The target is a NIPSNAP domain-containing protein.

Target sequence: MFYRRKHYIIKSSFIETFNDHFNNTNLPNQLKHGSRLVGRWMRDQKDGTTEVFAIWEYDHYEDYIAIETQIKNDRAHVARIKDWYELHGGRDHVLSEYILEVKNEALEDTVSK

Starting nanobody, numbered sequentially along the chain: QLQLVESGGGLVQPGGSLRLSCEASGFTFSKNLIGWYRQAPGKQRELVAFITGSGKIGYADSVKGRFTISRDNAKNTVYLQMNSLRPEDTAIYYCATVIVDLSRNLKIKRYWGKGTPVTVSS

Structure prediction before any mutation:
């Protein structure tokens, strides 16, 4: 099993838009290409930002790489992402104003079987 | 230094065959995904096929059943066997690899070869 955590700090005023984008665009695309979602959660940080993170599961590290390669080359999906950024003021605006931090980190399983 | 060198392109008639080679150096070849991409004039670069270090393979729908990707770890080389070639397969073909930083951010960097031209014309 290979696990990764995708982690964000989001301006709280943007959280509904951000979560709608995930549910309508990114999640269906990930599932189509074979990623499995363990879960996705958010927590209000009480400072005008919201923490969001998801844990993704793969049979092996190389399945993750193969899936990411396919997603990056899914032209219709890439176009939908570009259009979403343009709808919200452009990529630079969204990344400076709304999506404040992004991390994608490998995880180690600590639970004995 | 990381290098990817494509060869085997050329002019071929429709229905013909070509075998492209991608020779790699400067990274751990046996563990890295190698992909073939193509770019026709006036079009975006598109993924054609990939093979992982463990031998997992994917193809674009447009080439399934006609193209075969393989790797030879002893020669640090990935091959693309292209059969039943069509005029729409005309493009510059690039090989690429993915290097991932397995540290805390899984940063993905893609490195490209210079390309090898393929022309399918009657």
């Amino acid at each position: 099993m290979f696990y990764r955590r995708k982690h964000y700090i989001i301006k709280s005023s943007f959280i509904e838009t951000f979560n709608d984008h995930f549910n309508n665009t990114n999640l269906p695309n990930q599932l189509k290409h074979g990623s499995r979602l363990v879960g996705r959660w958010m927590r209000d940080q009480k400072d005008g930002t919201t923490e969001v993170f998801a844990i993704w599961e793969y049979d092996h590290y190389e399945d993750y790489i193969a899936i990411e390669t396919q997603i990056k080359n899914d032209r219709a999906h890439v176009a939908r992402i570009k259009d979403w950024y343009e709808l919200h003021g452009g990529r630079d605006h969204v990344l400076s104003e709304y999506i404040l931090e992004v991390k994608n980190e490998a995880l180690e399983d600590t639970v004995s079987k | 230094q990381l290098q990817l060198v494509e060869s085997g392109g050329g002019l071929v008639q429709p229905g013909g065959s070509l075998r492209l080679s991608c020779e790699a150096s400067g990274f751990t070849f046996s563990k890295n995904l190698i992909g073939w991409y193509r770019q026709a004039p006036g079009k975006q670069r598109e993924l054609v096929a990939f093979i992982t270090g463990s031998g997992k393979i994917g193809y674009a729908d447009s080439v399934k059943g006609r193209f075969t990707i393989s790797r030879d770890n002893a020669k640090n080389t990935v091959y693309l066997q292209m059969n039943s070639l069509r005029p729409e397969d005309t493009a510059i073909y690039y090989c690429a690899t993915v290097i991932v930083d397995l540290s805390r951010n899984l940063k993905i960097k893609r490195y490209w070869g210079k390309g090898t031209p393929v022309t399918v014309s009657s």

All structures and outcomes here are computed predictions, with no binding measurements behind them.

The first variant, G53S in the binder's CDR2, is expected to leave the strength of the complex about unchanged. Glycine only grazes the target's E62, while serine makes hydrogen bonds to it, including one through the backbone. Those bonds bring no evident gain, so the starting sequence remains the working design.

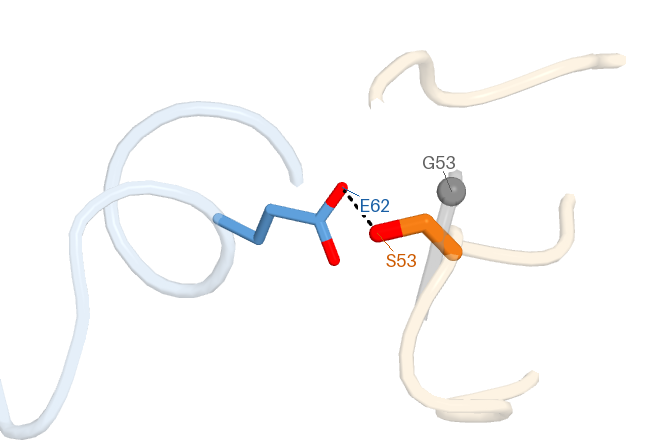
G53S beside the target's E62, with the old side chain gray, the new one orange and target residues blue. The close-ups each come from a single predicted structure, whose polar contacts are dashed; a bond that most other predictions lack is treated as absent in the text.

A variant pairing L33W in CDR1 with N105S in CDR3 is predicted to perform far worse than the working design. The binder's L33 rests against the target's I65, and its N105 hydrogen-bonds to the backbone of the target's N104. With both replaced, the binder cannot be placed reliably, and the pair alone does not show which mutation is responsible.

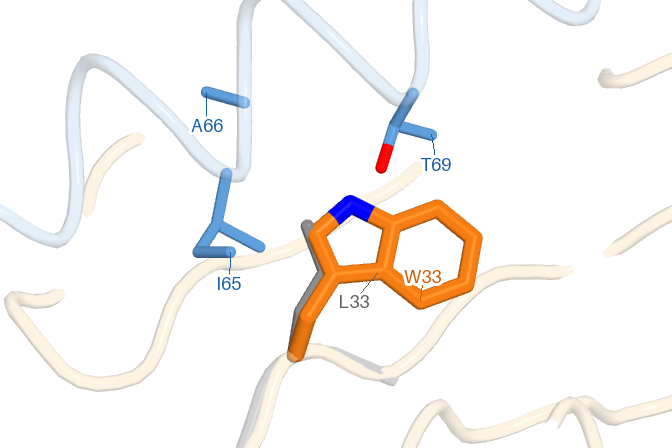
L33W, laid onto the working design's pose, with the target's I65, A66 and T69.

Modeling suggests that G53R with K56Y, both in CDR2, greatly loosens binding. Tyrosine cannot reproduce the salt bridge from the binder's K56 to the target's D63, and arginine adds bulk beside the target's E62. Either could matter, but the new arrangement is too uncertain to tell.

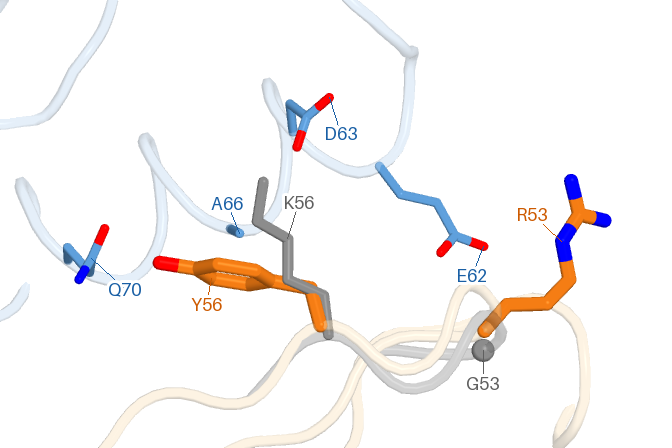
G53R and K56Y, laid onto the working design's pose, near the target's E62, D63, A66 and Q70.

Together, K56R and L106T are expected to weaken the complex. Arginine keeps the positive charge that pairs with the target's D63. Threonine shortens a CDR3 leucine that nestles among the target's F2, R4, Y64, N104, E105 and A106. Lost nonpolar contact is a plausible cause, though no dependable structure emerges to confirm it.

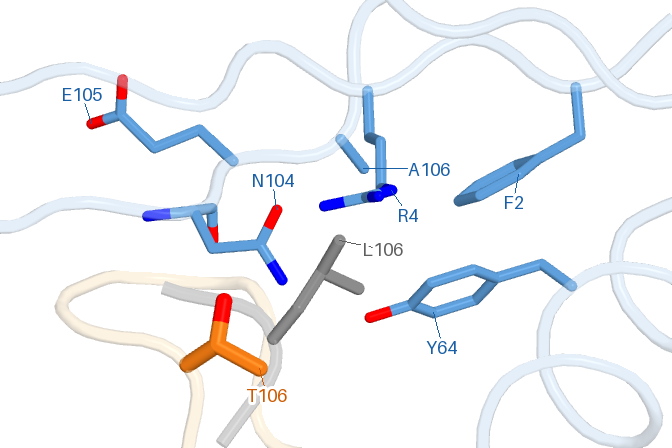
L106T, laid onto the working design's pose, among the target's F2, R4, Y64, N104, E105 and A106.

The K56N variant performs worse than the working design in the predictions. Asparagine is shorter than lysine and neutral, so it cannot form the salt bridge with the target's D63. Its own contacts are unresolved, but this single mutation suggests that lysine's charge or reach is useful.

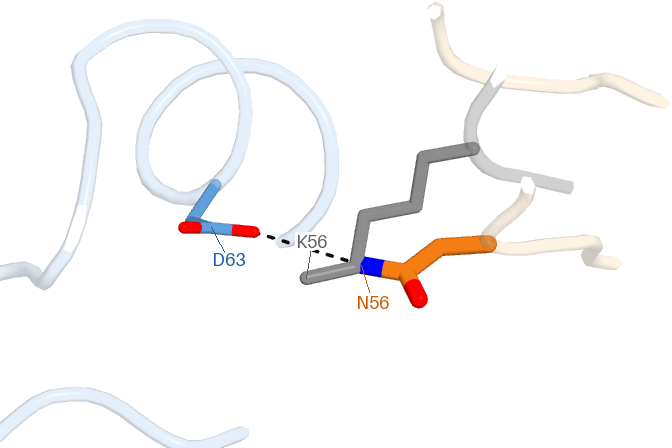
K56N beside the target's D63.

The modeled complex suggests that L106I tightens binding greatly. Isoleucine keeps leucine's contacts with the target's R4, Y64, N104, E105 and A106, along with the backbone-to-backbone hydrogen bond to N104. It gives up the target's F2, and the binder's T52 loses its packing against E62.

The contacts alone do not explain the gain. One possibility is that isoleucine, which branches close to the backbone and favors extended conformations, suits pairing with the target's strand. This variant becomes the working design.

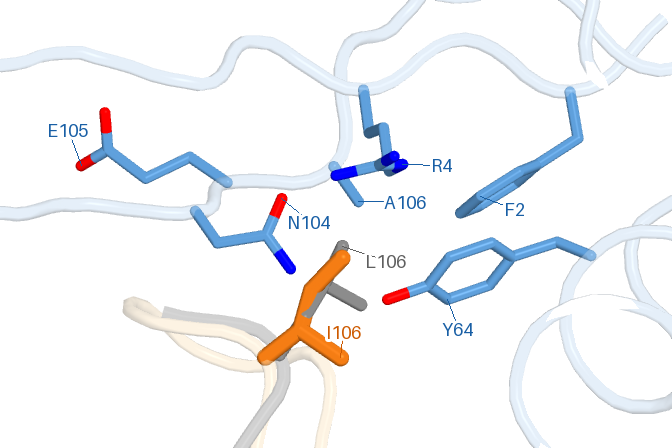
L106I among the target's F2, R4, Y64, N104, E105 and A106.

Combining L33M with V100M is expected to weaken the complex. M33 keeps the target's I65 but trades A66 for T69, while M100 in CDR3 adds the target's F2 and Y64 to Y61 and I65. Meanwhile, the binder's L102 and N105 lose contact with the target's Y61 and K103, respectively. The longer side chains may gain their contacts at their neighbors' expense.

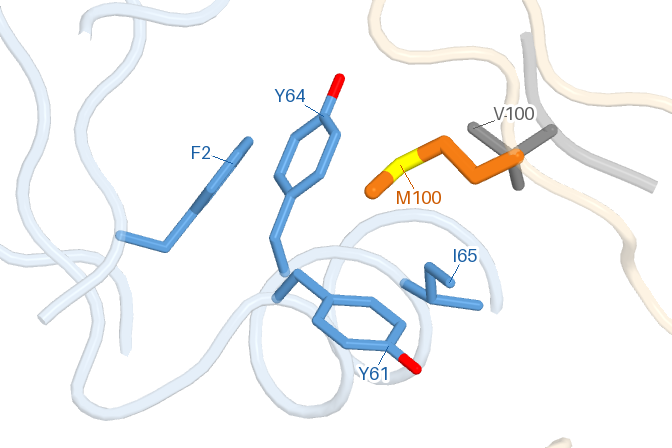
V100M with the target's F2, Y61, Y64 and I65.

The S54D variant is predicted to fare far worse than the working design. This CDR2 serine hydrogen-bonds to the target's E62 through both backbone and side chain. Aspartate would put one negative charge beside another, and that repulsion probably explains why the binder no longer has a well-defined position.

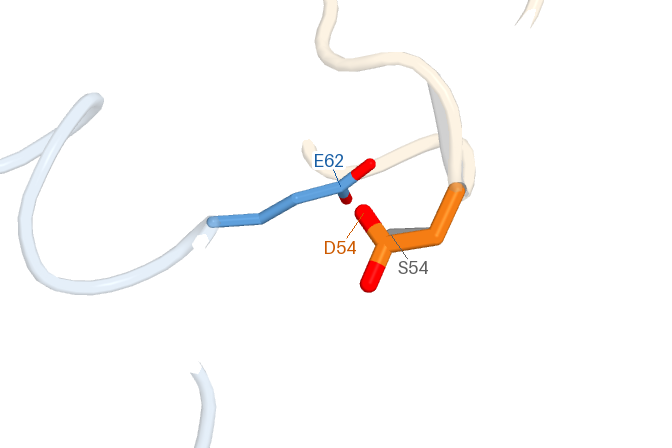
S54D, laid onto the working design's pose, beside the target's E62.

Modeling indicates that L33W alone loosens binding sharply. Leucine fits against I65 and A66 on the target's helix, whereas the tryptophan variant has no convincing fit, likely because the ring is too large. This mutation could be enough to account for the earlier result with N105S.

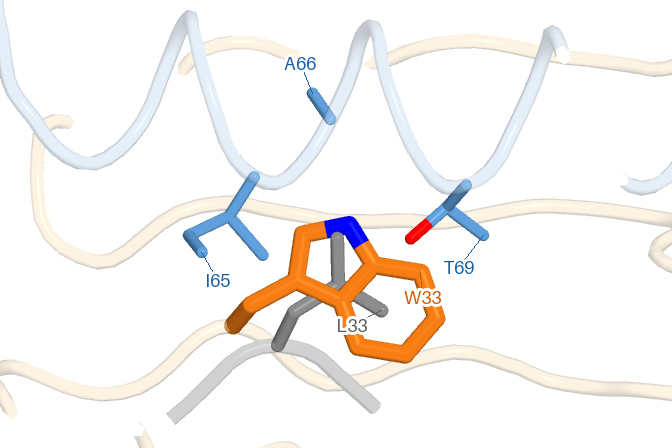
L33W with the target's I65, A66 and T69.

R104Q in CDR3 is expected to leave the complex about as strong as before. Arginine only brushes the target's N104, E105 and A106, and glutamine brushes the first two. The position seems peripheral, and the mutation is not kept.

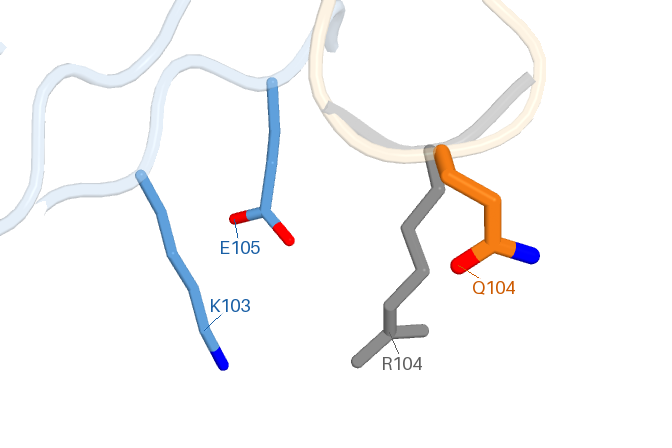
R104Q near the target's K103 and E105.

Against the target, the I106T variant is predicted to perform far worse. Threonine branches like isoleucine but is smaller and polar, and its placement is uncertain. Branching alone therefore seems insufficient: the patch around the target's Y64 and A106 appears to need nonpolar bulk too.

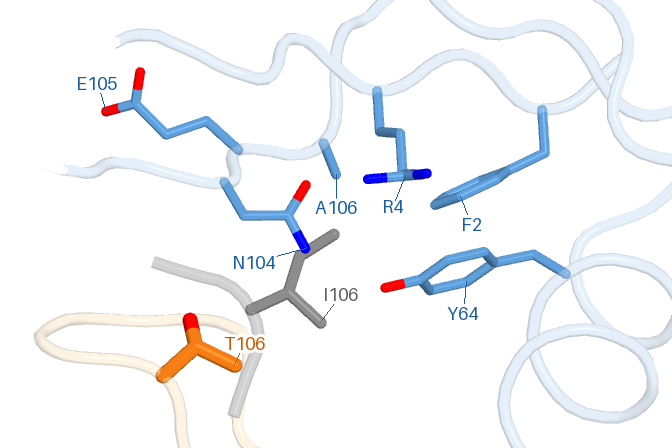
I106T, laid onto the working design's pose, among the target's F2, R4, Y64, N104, E105 and A106.

The model suggests that R104Y with I106E makes binding much looser. Tyrosine replaces a lightly engaged arginine, while glutamate would bring a negative charge into isoleucine's snug site, near the target's E105. The second change is the likelier culprit, but the two are not separated and the new contacts cannot be trusted.

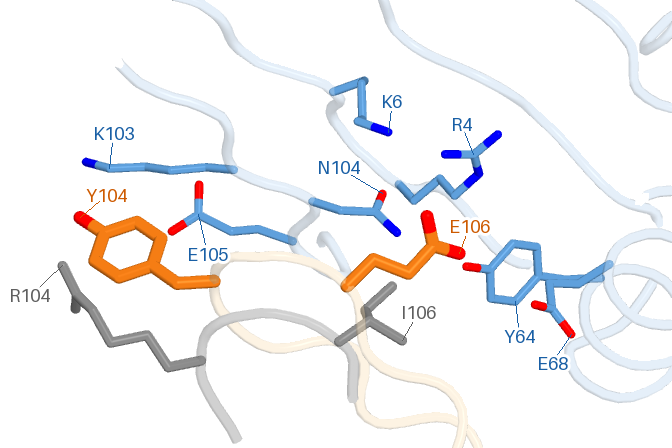
R104Y and I106E, laid onto the working design's pose, with the target's R4, K6, Y64, E68, K103, N104 and E105.

N105G with R110E, both in CDR3, is expected to leave the complex's strength essentially unchanged. Glycine loses asparagine's contact with the target's K103 and its hydrogen bond to the N104 backbone. R110E removes a positive charge from beside the target's K72, but also a salt bridge to E68 and a hydrogen bond to T69. The glutamate finds no lasting partner, and the binder's I108 slips off E68. Relief of repulsion may offset these losses, and neither mutation is kept.

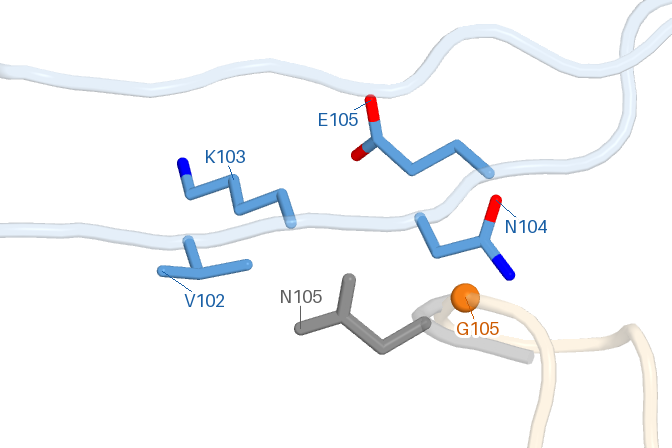
N105G alongside the target's V102, K103, N104 and E105.

The G53N variant is predicted to do worse than the working design. Like glycine, asparagine makes only glancing contact with the target's E62, so the contacts offer no explanation. Since serine is tolerated, the position may simply prefer small residues.

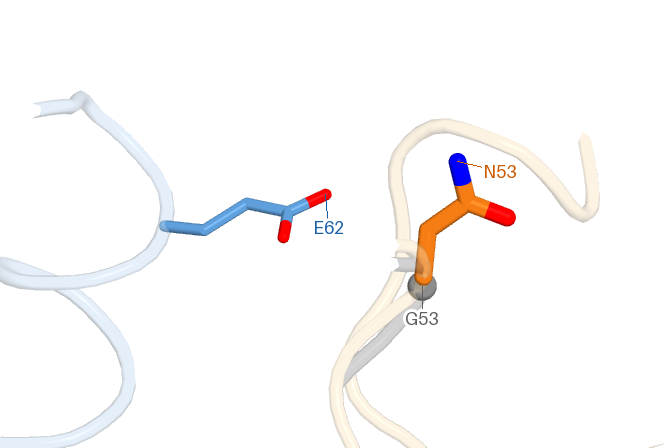
G53N beside the target's E62.

The modeled complex suggests that I34M with S54R tightens binding. Position 34 in CDR1 has no sustained contact with the target before or after. R54 keeps the backbone hydrogen bond to the target's E62 and gives up serine's side-chain bond, instead lying against H60 and E62 and hydrogen-bonding to H60.

Elsewhere, the binder's L47 gains a backbone hydrogen bond to the target's N73, T52 settles against E62 and I108 against I65, while V100 loses Y61. Arginine plausibly suits this acidic end of the helix, but an indirect contribution from M34 cannot be excluded. Both mutations enter the working design.

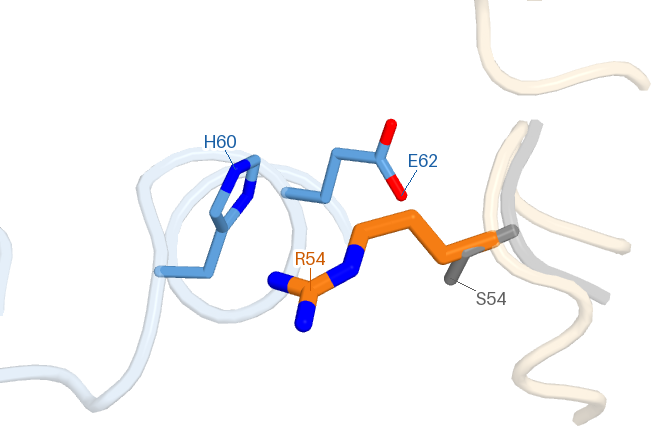
S54R with the target's H60 and E62.

K31R with T52A is expected to weaken the complex severely. The binder's K31 skims the target's Y61 and E62, while its T52 presses against E62 and hydrogen-bonds to it. The variant sits differently on the target, with R31 disengaged and A52 just reaching the target's D92. Losing threonine's hydroxyl may remove an anchor, though that change is not tested alone.

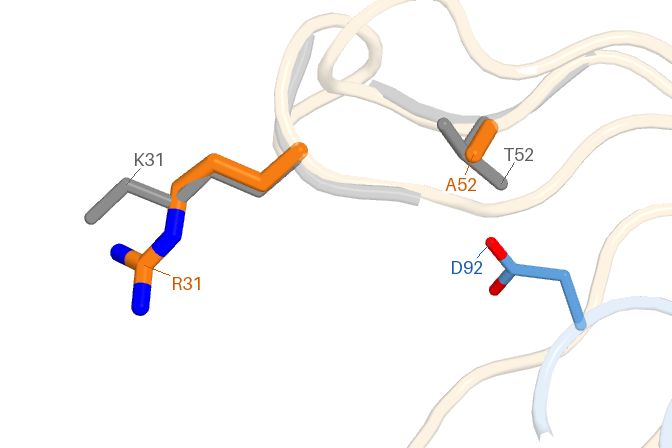
T52A and K31R, with the old binder laid onto the new pose and the target's D92 drawn.

The variant carrying L33D and N105E performs far worse in the predictions. Aspartate puts a charge where leucine meets the target's nonpolar I65 and A66. Glutamate lacks the amide that lets asparagine donate a hydrogen bond to the target's N104 backbone. Both could hurt, and no reliable structure distinguishes them.

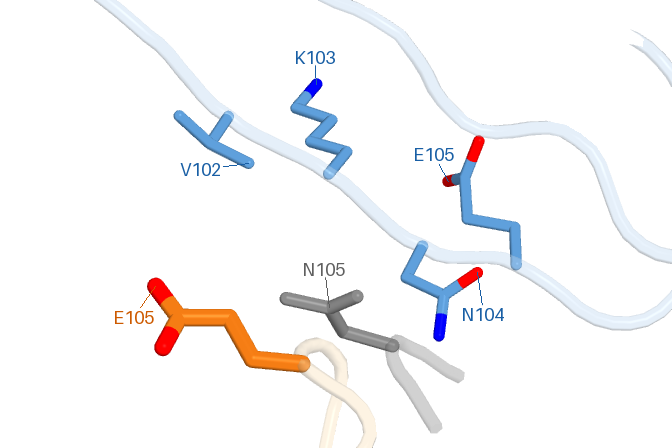
N105E, laid onto the working design's pose, alongside the target's V102, K103, N104 and E105.

Modeling suggests that R104G with R110D tightens binding. Position 104 stays at the fringe of the interface. At 110, arginine's hydrogen bond to the target's T69 and its unfavorable closeness to K72 give way to a salt bridge with K72. The binder's Y37 gains a hydrogen bond to the target's N73, and V100 regains Y61. In exchange, the binder's E46 loses a salt bridge to R75, and L47 loses its T69 contact and its backbone bond to N73.

The charge reversal is an appealing explanation, particularly as the earlier glutamate at 110 forms no such bridge, but G104 may contribute. Both mutations are carried forward.

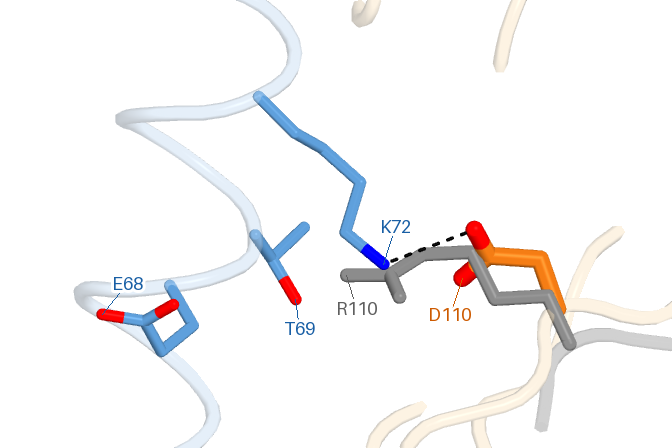
R110D with the target's E68, T69 and K72.

F50R in CDR2 is expected to weaken the complex. Phenylalanine lies against the target's A66 and Q70, while arginine keeps A66 and hydrogen-bonds to Q70. That polar bond apparently does not make up for the aromatic ring's packing, and the mutation is dropped.

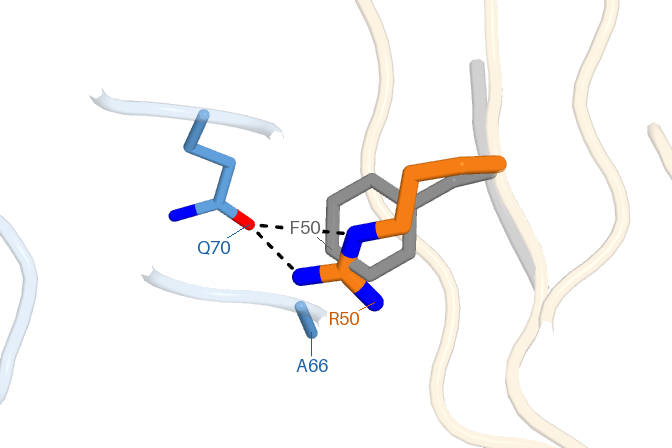
F50R with the target's A66 and Q70.

The best design of the series carries I34M, S54R, R104G, L106I and R110D. It is predicted to bind far better than the starting nanobody, with a confidently modeled interface.

Final sequence: QLQLVESGGGLVQPGGSLRLSCEASGFTFSKNLMGWYRQAPGKQRELVAFITGRGKIGYADSVKGRFTISRDNAKNTVYLQMNSLRPEDTAIYYCATVIVDLSGNIKIKDYWGKGTPVTVSS

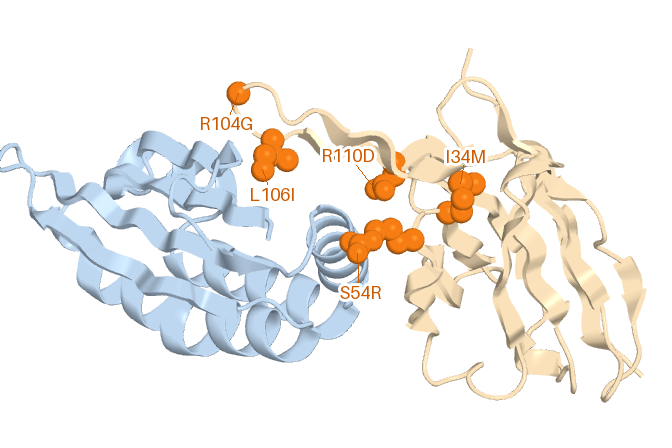
The whole final complex, with the target pale blue, the binder pale orange and side chains that differ from the start as orange spheres.

Against this target, the predictions favor a binder that covers the helix from Y61 to N73 with fitted nonpolar side chains and pairs with the strand around N104. The clearest preference is for isoleucine at binder position 106, against the target's Y64 and A106. Leucine at 33 and phenylalanine at 50 suit the helix face, with the binder's V98, V100, L102 and I108 completing the nonpolar surface.

Around that core, they favor complementary polar groups: the binder's T52 and R54 at the target's E62, K56 opposite D63, and D110 opposite K72. The support for T52, R54 and D110 comes from paired mutations and is less direct. Binder position 104 accepts several residues, while 53 is best kept small.

The predictions argue against a bulky ring at 33, a polar side chain at 106, a negative charge at 54, a short neutral residue at 56 and arginine at 50. They also caution against lengthening 33 and 100 together, where added contacts come with lost ones nearby.